The binder covers a patch of a Nif11 domain-containing protein from Nostocales that takes in helical segments, the edge of a strand region and the C-terminal tail. This surface mixes hydrophobic side chains with several charged ones, and the binder is a 126-residue nanobody.

Target sequence: MAASKFDDTLAAIELNAARKLNWDYKQFKECFSFTVNQEAIEIAPKKIQLQESELQTLKQALLDYGFQYKKTVNDFILVFEQDVELR

Starting nanobody: QVQLVESGGGLVQAGGSLRLSCAVSGRTSDIVAVGWFRQAPGKEREFVATITWILGKTLYADSVKGRFTISRDTAKNMVFLQMNSLKIEDTALYYCAVIGPPARGRAYSPGAYDYWGQGTQVTVSS

In silico complex, binder last:
């Protein structure tokens, strides 16, 4: 897996999410793991519990980049998929 | 802000091929998707193809499916449109365009795109 420019775009998504939550970016990076696969961005919280308002804010931050929340797997991994029609 | 420069247009005989390029610069971390549109004189701007930036998902207009291929090189912030089996009806000014965050609307709609290039002319002769 080669490093690529979408690592920079992923960092921009992470920064946008931290800003919308009004969190320090360094704290945000310590609390979440973002993984990109061919179908989705997956976000795993690290030993934190999100309040409902924080979860909705995170969902909006991803939606700004066209990623829609679809499901939670393994009780903690948030799965965001991208619709090519950007609905 | 994002800036777009198209290149690769020209005159080609029907049945021929061209490859268009779109160089994206400026705030390139803000690319959600890149699309190609075209406009012939006296006609409205028509959707051709789009590709999403992170996942590389594509959408094509029915009129170009199987003949045109959109691709991107995220390391170089480049998008390409390979046009094969060109027809006289493909003659148009071709624009690339970028959807930035927040993404809204539909990728086949010109209104969803925040930034546009100046266009490159493609002319297909008999």
């Amino acid at each position: 897996m080669a490093a690529s420019k979408f690592d920079d775009t992923l960092a921009a998504i992470e920064l946008n999410a931290a800003r919308k939550l009004n969190w320090d970016y360094k704290q945000f990076k310590e609390c979440f793991s973002f993984t990109v696969n061919q179908e989705a961005i997956e976000i795993a919280p690290k030993k934190i519990q999100l309040q409902e308002s924080e979860l909705q804010t995170l969902k909006q931050a991803l939606l700004d980049y066209g990623f829609q929340y679809k499901k939670t797997v393994n009780d903690f991994i948030l799965v965001f998929e991208q619709d090519v029609e950007l609905r | 802000q994002v800036q777009l420069v198209e290149s690769g247009g020209g005159l080609v005989q029907a049945g021929g091929s061209l490859r268009l390029s779109c160089a994206v610069s400026g705030r390139t971390s803000d690319i959600v998707a890149v699309g190609w549109f075209r406009q012939a004189p006296g006609k409205e701007r028509e959707f051709v193809a789009t590709i999403t930036w992170i996942l590389g998902k594509t959408l094509y207009a029915d009129s170009v499916k199987g003949r045109f291929t959109i691709s991107r090189d995220t390391a170089k912030n480049m998008v390409f449109l390979q046009m094969n089996s060109l027809k006289i009806e493909d003659t148009a000014l071709y624009y690339c365009a970028v959807i930035g965050p927040p993404a809204r609307g539909r990728a086949y709609s010109p209104g969803a795109y925040d930034y546009w290039g100046q266009g490159t002319q493609v002319t297909v002769s008999s």

All structures and binding outcomes here are computed rather than measured. Numbering runs sequentially along each chain, with no antibody scheme.

In the starting model, the binder's Ile54 and Leu55 in CDR2 lie against target Phe67 and its neighbours, while Thr52 hydrogen-bonds to target Gln82. CDR3 runs past target Asp64 and Tyr65 and reaches Leu86 in the tail. This design is the first lead.

## Variant 1: S29Y

S29Y leaves predicted binding to the target unchanged. The CDR1 serine only grazes target Asp8, Thr9, Ala12 and Tyr65, whereas tyrosine rests against Asp8 and Ala12. The ring fits, but the added contact brings no clear benefit, and the lead stays as it is.

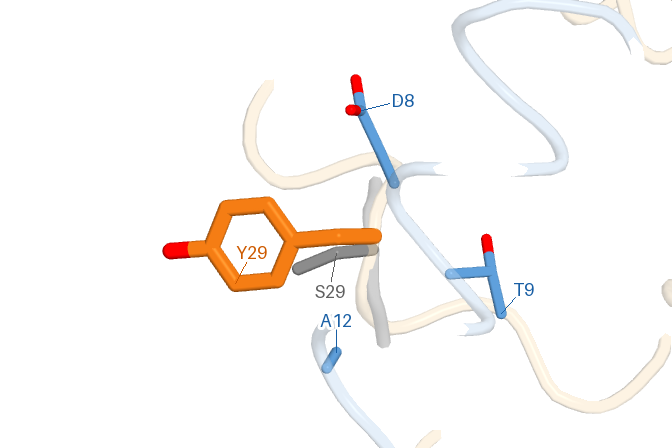
S29Y beside target Asp8, Thr9 and Ala12, with the old side chain gray, the new one orange and target residues blue. Only one of the repeated predictions is pictured each time, with dashes for its possible hydrogen bonds; the text counts only contacts that most of the models share.

## Variant 2: D30N and P110E

Predicted binding by the D30N and P110E variant resembles that of the current lead. Neither position 30 in CDR1 nor position 110 in CDR3 keeps steady contact with the target, before or after, which may explain why the charge changes matter so little. Neither is kept.

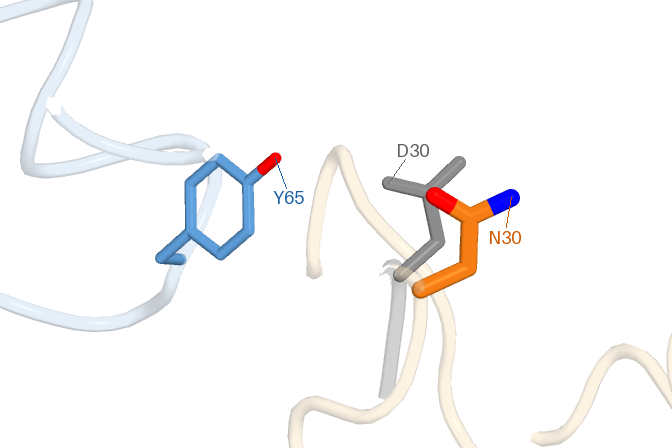
D30N, shown with target Tyr65.

## Variant 3: I54M and T58S

Modelled binding under I54M and T58S is preserved. In CDR2, methionine keeps isoleucine's contacts with target Phe6, Thr9 and Phe67 and also reaches Leu10, Val36 and Ile41. Position 58 just brushes target Val84 either way. The hydrophobic pocket seems to accept a longer, flexible side chain without rewarding it, so the lead stands.

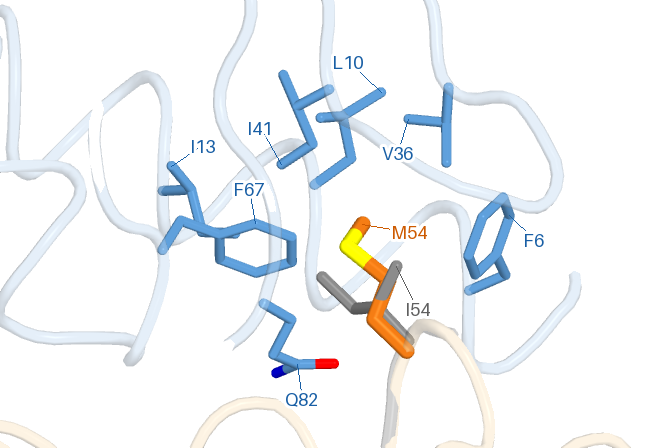
I54M among target Phe6, Leu10, Ile13, Val36, Ile41, Phe67 and Gln82.

## Variant 4: D30G and I31T

D30G with I31T, compared with the current lead, is predicted to enhance affinity. Gly30 comes lightly against target Thr9, Ala12 and Tyr65, where aspartate had no steady partner. Ile31 only skimmed target Thr9, but Thr31 hydrogen-bonds to it through its backbone.

The binder's Ser29 also gains a backbone hydrogen bond to target Tyr65, while its Val32 and Ile54 pick up target Leu86 and Leu10. Smaller side chains may let CDR1 settle closer, although the two effects cannot be separated. Both replacements go into the new lead.

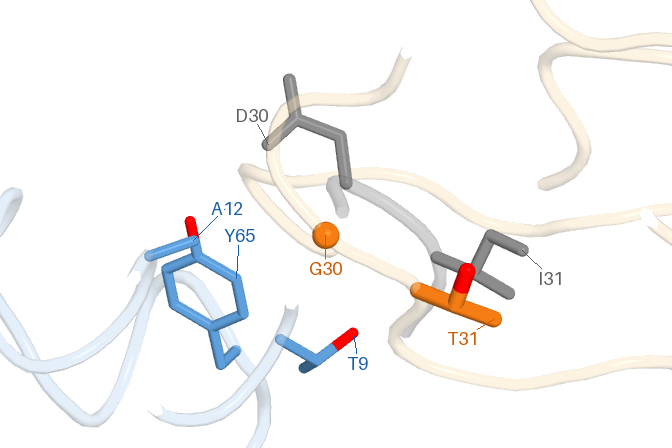
D30G and I31T near target Thr9, Ala12 and Tyr65.

## Variant 5: P102Q

Swapping in P102Q is expected to leave the nanobody a much weaker binder. The CDR3 proline sits against target Asp64, and with glutamine the complex cannot be modelled reliably. Proline restricts the backbone, so it may hold the loop in shape for the binder's Ala103 to bond with the Asp64 main chain. Pro102 stays.

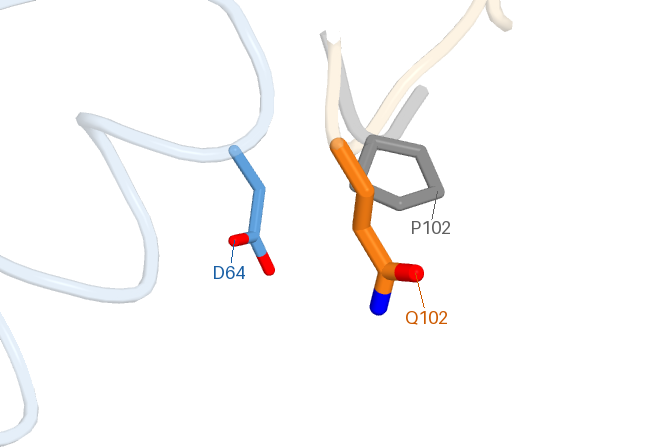
P102Q, shown with target Asp64.

## Variant 6: R27S

R27S makes no real difference to predicted binding. Both arginine and serine make only glancing contact with target Lys5, and removing a positive charge near that lysine brings no evident gain. The lead keeps Arg27 in CDR1.

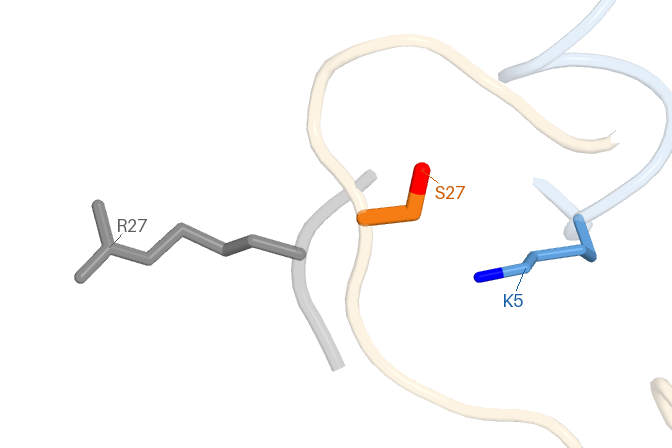
R27S beside target Lys5.

## Variant 7: G30F and G105I

Computed binding by the G30F and G105I variant trails that of the current lead. Phe30 loses glycine's light contacts, and the binder's Ser29 no longer bonds to target Tyr65. In CDR3, Gly105 skims target Glu85, Leu86 and Arg87, whereas isoleucine brushes only Glu85. Either loop could depend on glycine's small size or backbone freedom, and both glycines are retained.

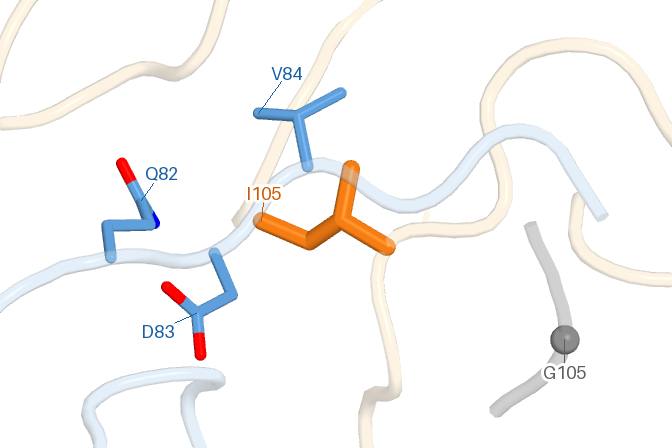
G105I with target Gln82, Asp83 and Val84, the old binder overlaid on the new pose.

## Variant 8: W53N and T58I

Predicted binding under W53N and T58I is impaired. In CDR2, Trp53 leans on target Thr9, while asparagine hydrogen-bonds to it and also meets Phe6. Position 58 still hardly reaches target Val84.

The binder's Val24 and Thr28 gain contacts with target Phe6 and Ser4, respectively. However, the backbone bonds from its Ser29 and Thr31 disappear, and its Ile54 leaves Phe6. The new contacts apparently fail to repay those losses, and the pair is dropped.

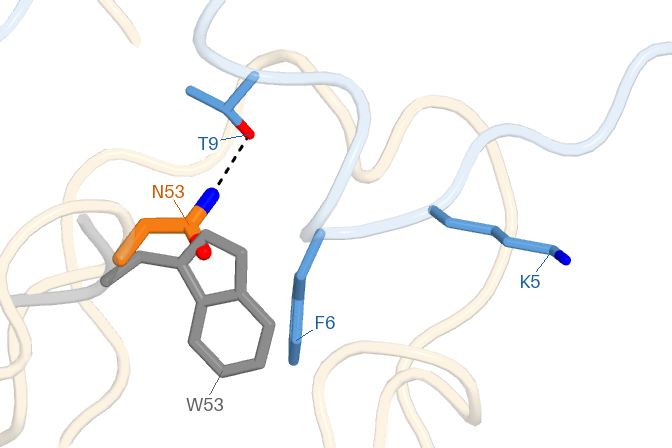
W53N near target Lys5, Phe6 and Thr9.

## Variant 9: T52S and I99L

T52S with I99L is predicted to reduce affinity sharply relative to the current lead. Ser52 in CDR2 keeps threonine's hydrogen bond and packing with target Gln82, while Leu99 in CDR3 loses isoleucine's faint contact with target Leu86.

The larger changes are in CDR1, where the Ser29 and Thr31 backbone bonds vanish and Val32 comes away from target Leu86. The contacts do not reveal which replacement is responsible, and neither is carried forward.

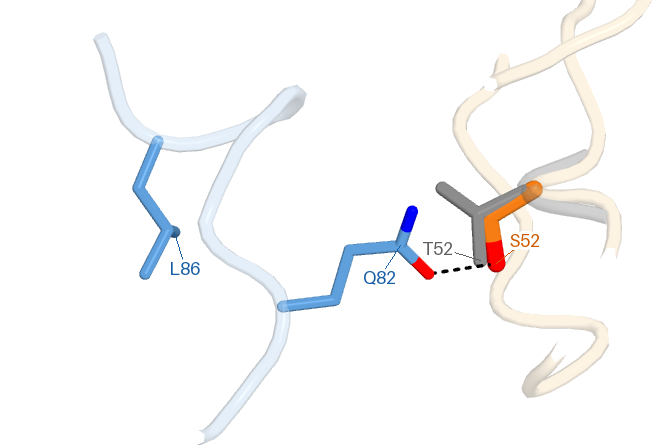
T52S, shown with target Gln82 and Leu86.

## Variant 10: L55V

Swapping in L55V is expected to make the nanobody a weaker binder. Leucine lies against target Ala40 and Phe67, while valine keeps Phe67 but trades Ala40 for the polar Glu39 and Gln82. The shorter, beta-branched side chain probably fills this spot less well. New contacts from the binder's Ile99 and Ala107 to the target's tail do not compensate, so Leu55 stays.

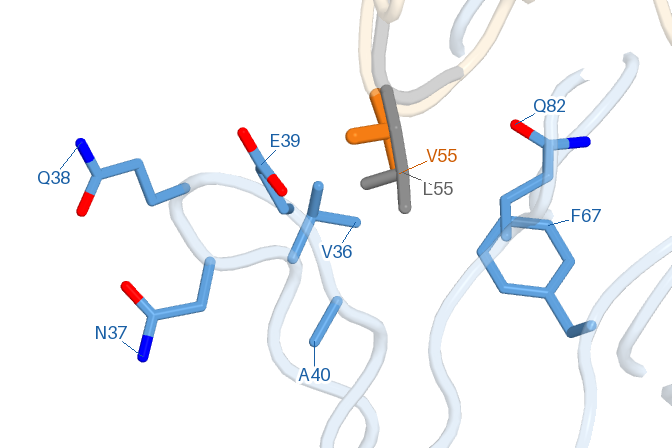
L55V with target Val36, Asn37, Gln38, Glu39, Ala40, Phe67 and Gln82.

## Variant 11: G26W

G26W leaves modelled binding essentially unchanged. The backbone at this CDR1 position hydrogen-bonds to target Lys5 in both designs. Tryptophan adds side-chain contact with that lysine, and the binder's Thr52 meets target Val84. Covering a flexible lysine may simply be worth little, and the replacement is not kept.

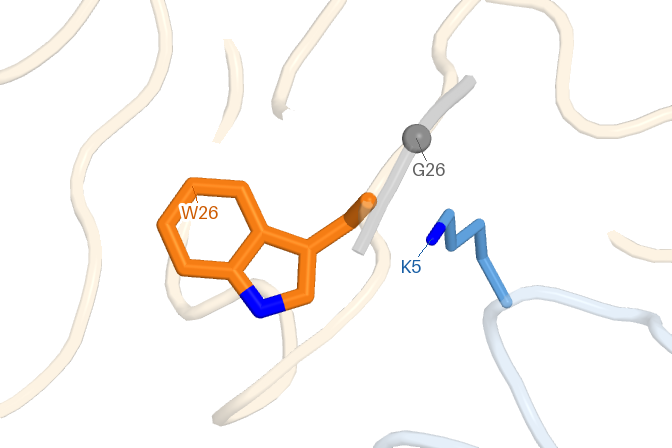
G26W beside target Lys5, with the old binder overlaid on the new pose.

## Variant 12: S29N and I99L

Predicted binding by the S29N and I99L variant surpasses that of the current lead. Asn29 preserves the backbone bond to target Tyr65, and Leu99 sits properly against target Leu86, which isoleucine only grazed. The binder's Thr52 gains target Val84, and its Lys57 bonds to the backbone of target Gln82.

Leucine against leucine is a natural hydrophobic match, but I99L made no such contact alongside T52S, so its value seems to depend on context. Both replacements enter the new lead.

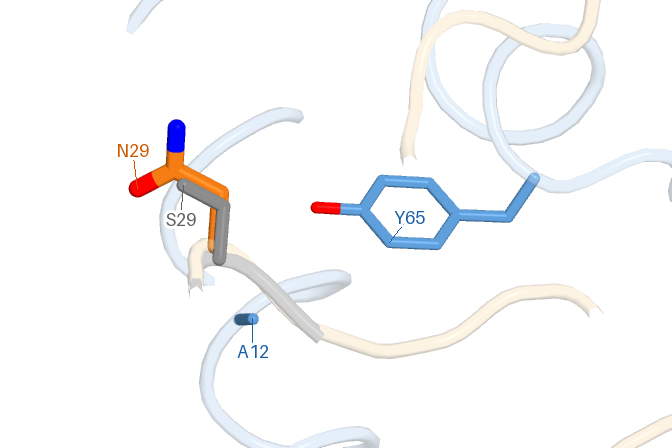
S29N near target Ala12 and Tyr65.

## Variant 13: N29S and Y108P

Computed binding under N29S and Y108P is severely impaired. Position 29 gives up its backbone bond to target Tyr65 and rests on Asp8 instead. Pro108 loses tyrosine's slight contact with target Glu85, and the binder's Thr52 and Leu59 both leave target Val84.

Proline could distort CDR3, but Ser29 with Leu99 also fared badly in variant 9, so the cause remains open. The lead is unchanged.

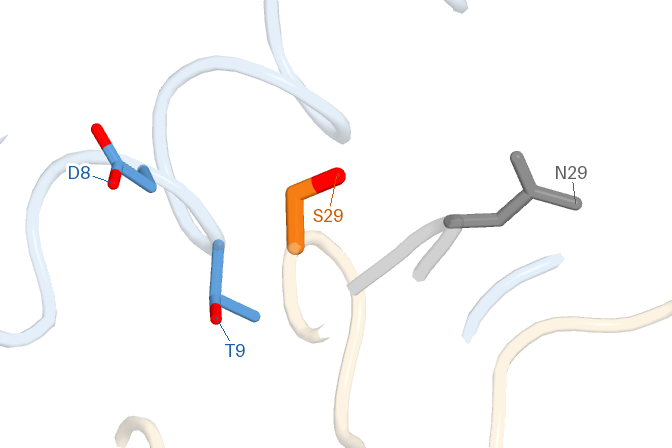
N29S near target Asp8 and Thr9, with the old binder overlaid on the new pose.

## Variant 14: G30L and R106K

G30L with R106K is predicted to bind far less well than the current lead. Locally, the CDR3 change looks reasonable: Arg106 lies against the like-charged target Arg87, and lysine keeps that contact while forming a salt bridge with Glu85.

Leu30, however, has no steady target contact, and the binder's Asn29 and Thr31 lose their backbone bonds. The resemblance to G30F suggests that bulk here unsettles CDR1, though neither was tested alone. The pair is discarded.

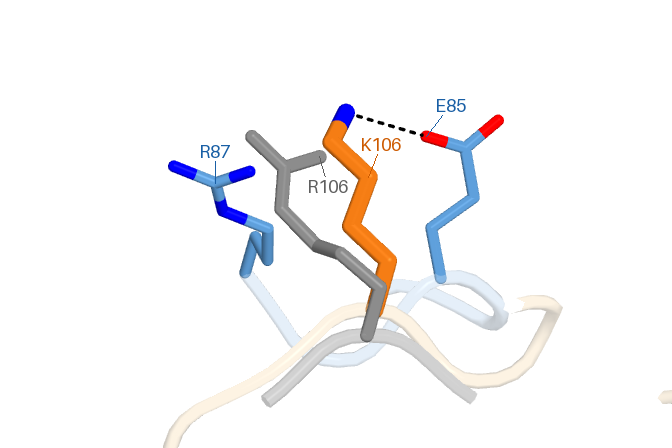
R106K with target Glu85 and Arg87.

## Variant 15: L59Y and P101L

Swapping in L59Y and P101L is expected to leave a far weaker binder. In the lead, Leu59 of CDR2 covers target Val84 and Glu85, and Pro101 of CDR3 rests on target Tyr65. The variant yields no trustworthy binding arrangement. Crowding by tyrosine and a looser loop without proline are both plausible causes, and neither replacement is kept.

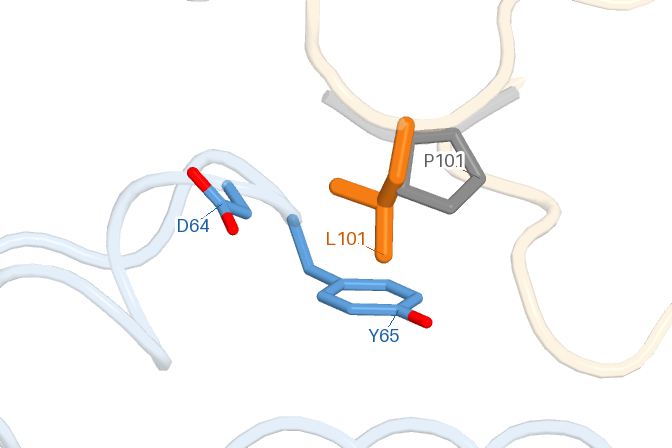
P101L near target Asp64 and Tyr65, with the variant overlaid on the earlier design's pose.

## Variant 16: A107S

A107S strengthens predicted binding to the target. The CDR3 alanine already forms a main-chain hydrogen bond with target Glu85 and nestles against Glu85 and Leu86. Serine keeps all of this and adds a hydrogen bond to the backbone of target Val84, while the binder's Ile54 gains target Ile41. A hydroxyl appears small enough to reach that backbone without disturbing the fit. This becomes the lead.

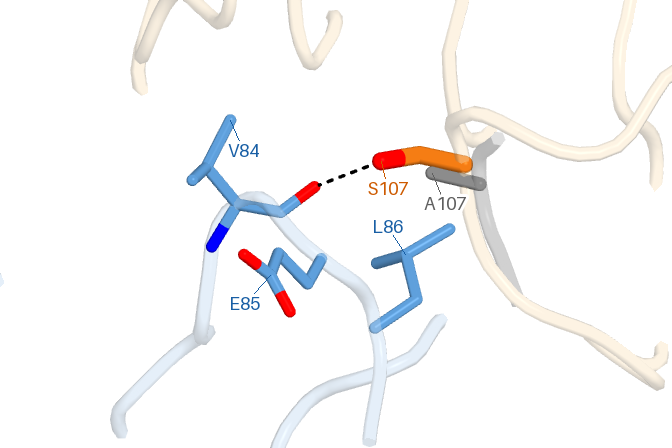
A107S beside target Val84, Glu85 and Leu86.

## Variant 17: L99N and R106V

Modelled binding by the L99N and R106V variant falls far behind that of the current lead. Polar Asn99 loses target Leu86. Arg106, which in this lead forms a salt bridge with target Glu85 and lies against Arg87, gives way to a valine that meets Val84 instead.

The binder shifts position, and its Asn29, Thr31 and Val32 lose their holds on target Tyr65, Ser4 and Leu86, respectively. Losing either the hydrophobic contact or the charge pair could be responsible. Neither replacement is kept.

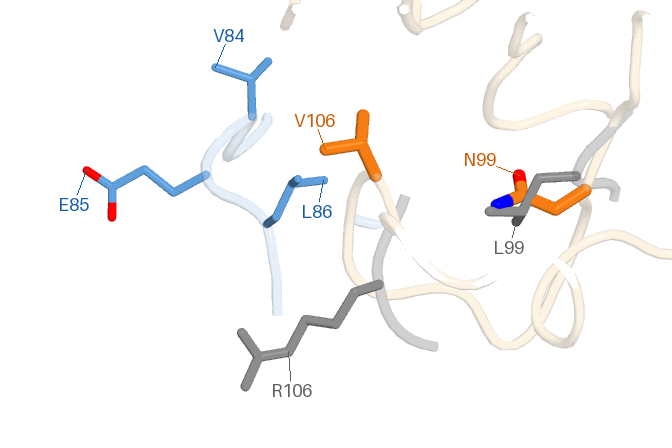
R106V and L99N near target Val84, Glu85 and Leu86, with the old binder overlaid on the new pose.

## Variant 18: R27V and L99F

Predicted binding under R27V and L99F is greatly impaired. In the lead, Arg27 touches target Met1 and Leu99 touches target Leu86, but the variant cannot be placed on the target with confidence. Position 27 tolerated serine earlier, so an oversized ring at 99 is the likelier cause, though that is not isolated. The lead stands.

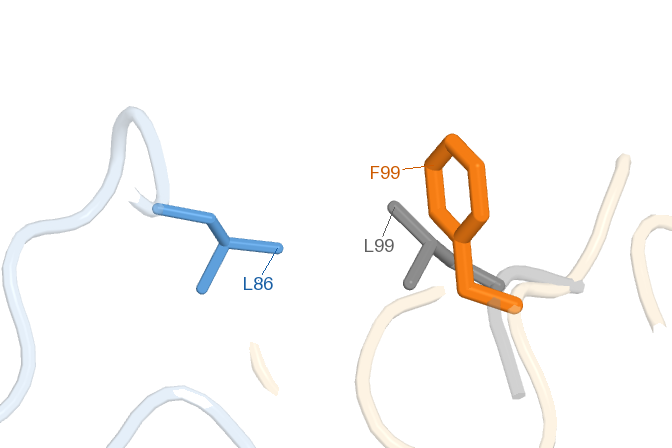
L99F near target Leu86, with the variant overlaid on the earlier design's pose.

## Variant 19: S107Q

S107Q, compared with the current lead, is predicted to reduce affinity substantially. Glutamine touches target Val84 and Leu86 but loses serine's hydrogen bonds to the Val84 and Glu85 backbone. The binder's Thr31, Val32 and Thr52 also lose contacts. Since alanine and serine both fit, glutamine is probably too long to let the main chains pair, and Ser107 stays.

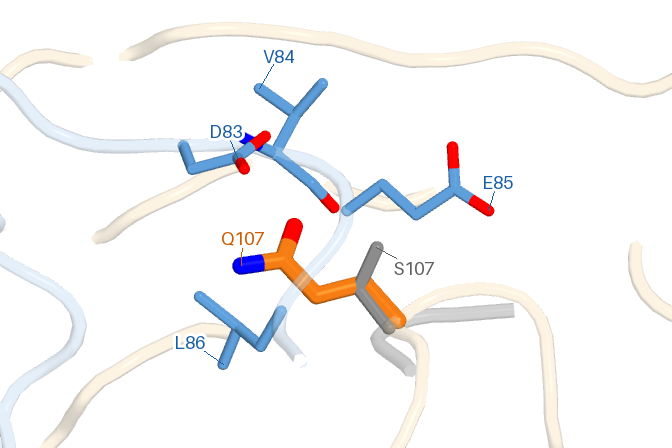
S107Q with target Asp83, Val84, Glu85 and Leu86.

## What the target wants

The best design is variant 16, which carries S29N, D30G, I31T, I99L and A107S. It has a confidently modelled interface and is predicted to bind far better than the starting nanobody.

Final nanobody: QVQLVESGGGLVQAGGSLRLSCAVSGRTNGTVAVGWFRQAPGKEREFVATITWILGKTLYADSVKGRFTISRDTAKNMVFLQMNSLKIEDTALYYCAVLGPPARGRSYSPGAYDYWGQGTQVTVSS

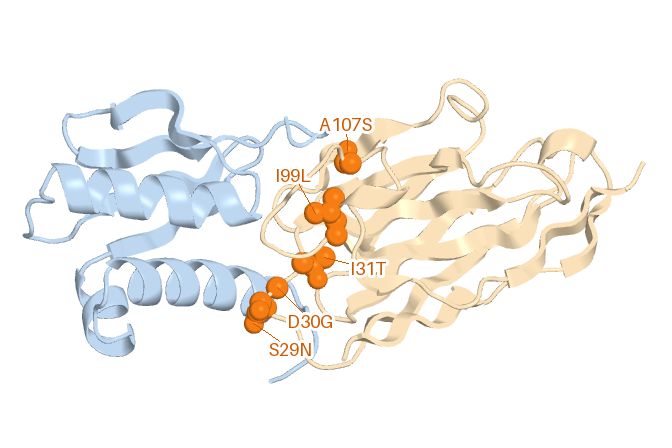
The whole final complex, with the target pale blue, the binder pale orange and side chains that differ from the start as orange spheres.

The predictions favor hydrophobic side chains in CDR2: isoleucine or methionine at 54 for the pocket around target Phe6, Leu10 and Phe67, and leucine rather than valine at 55. Nearby, the binder's Thr52 and Lys57 bond to target Gln82, and Trp53 covers target Thr9. In CDR1, they favor Asn29, Gly30 and Thr31, a compact stretch whose backbone bonds to target Tyr65 and Thr9. The framework's Thr74 and Asn77 also contact the target's N-terminus, but were never varied.

In CDR3, the models favor Pro101 and Pro102 against target Tyr65 and Asp64, Leu99 (in combination with Asn29) against target Leu86, and Arg106 near target Glu85. Position 107 does best with serine, which is small and can bond to the tail's backbone.

The clearest replacements to avoid are valine at 55 and glutamine at 102 or 107. Bulk at 30 and a polar or aromatic residue at 99 also look unfavorable, although that evidence comes from paired replacements. Large rings at 26 or 29 add contact without improving predicted binding.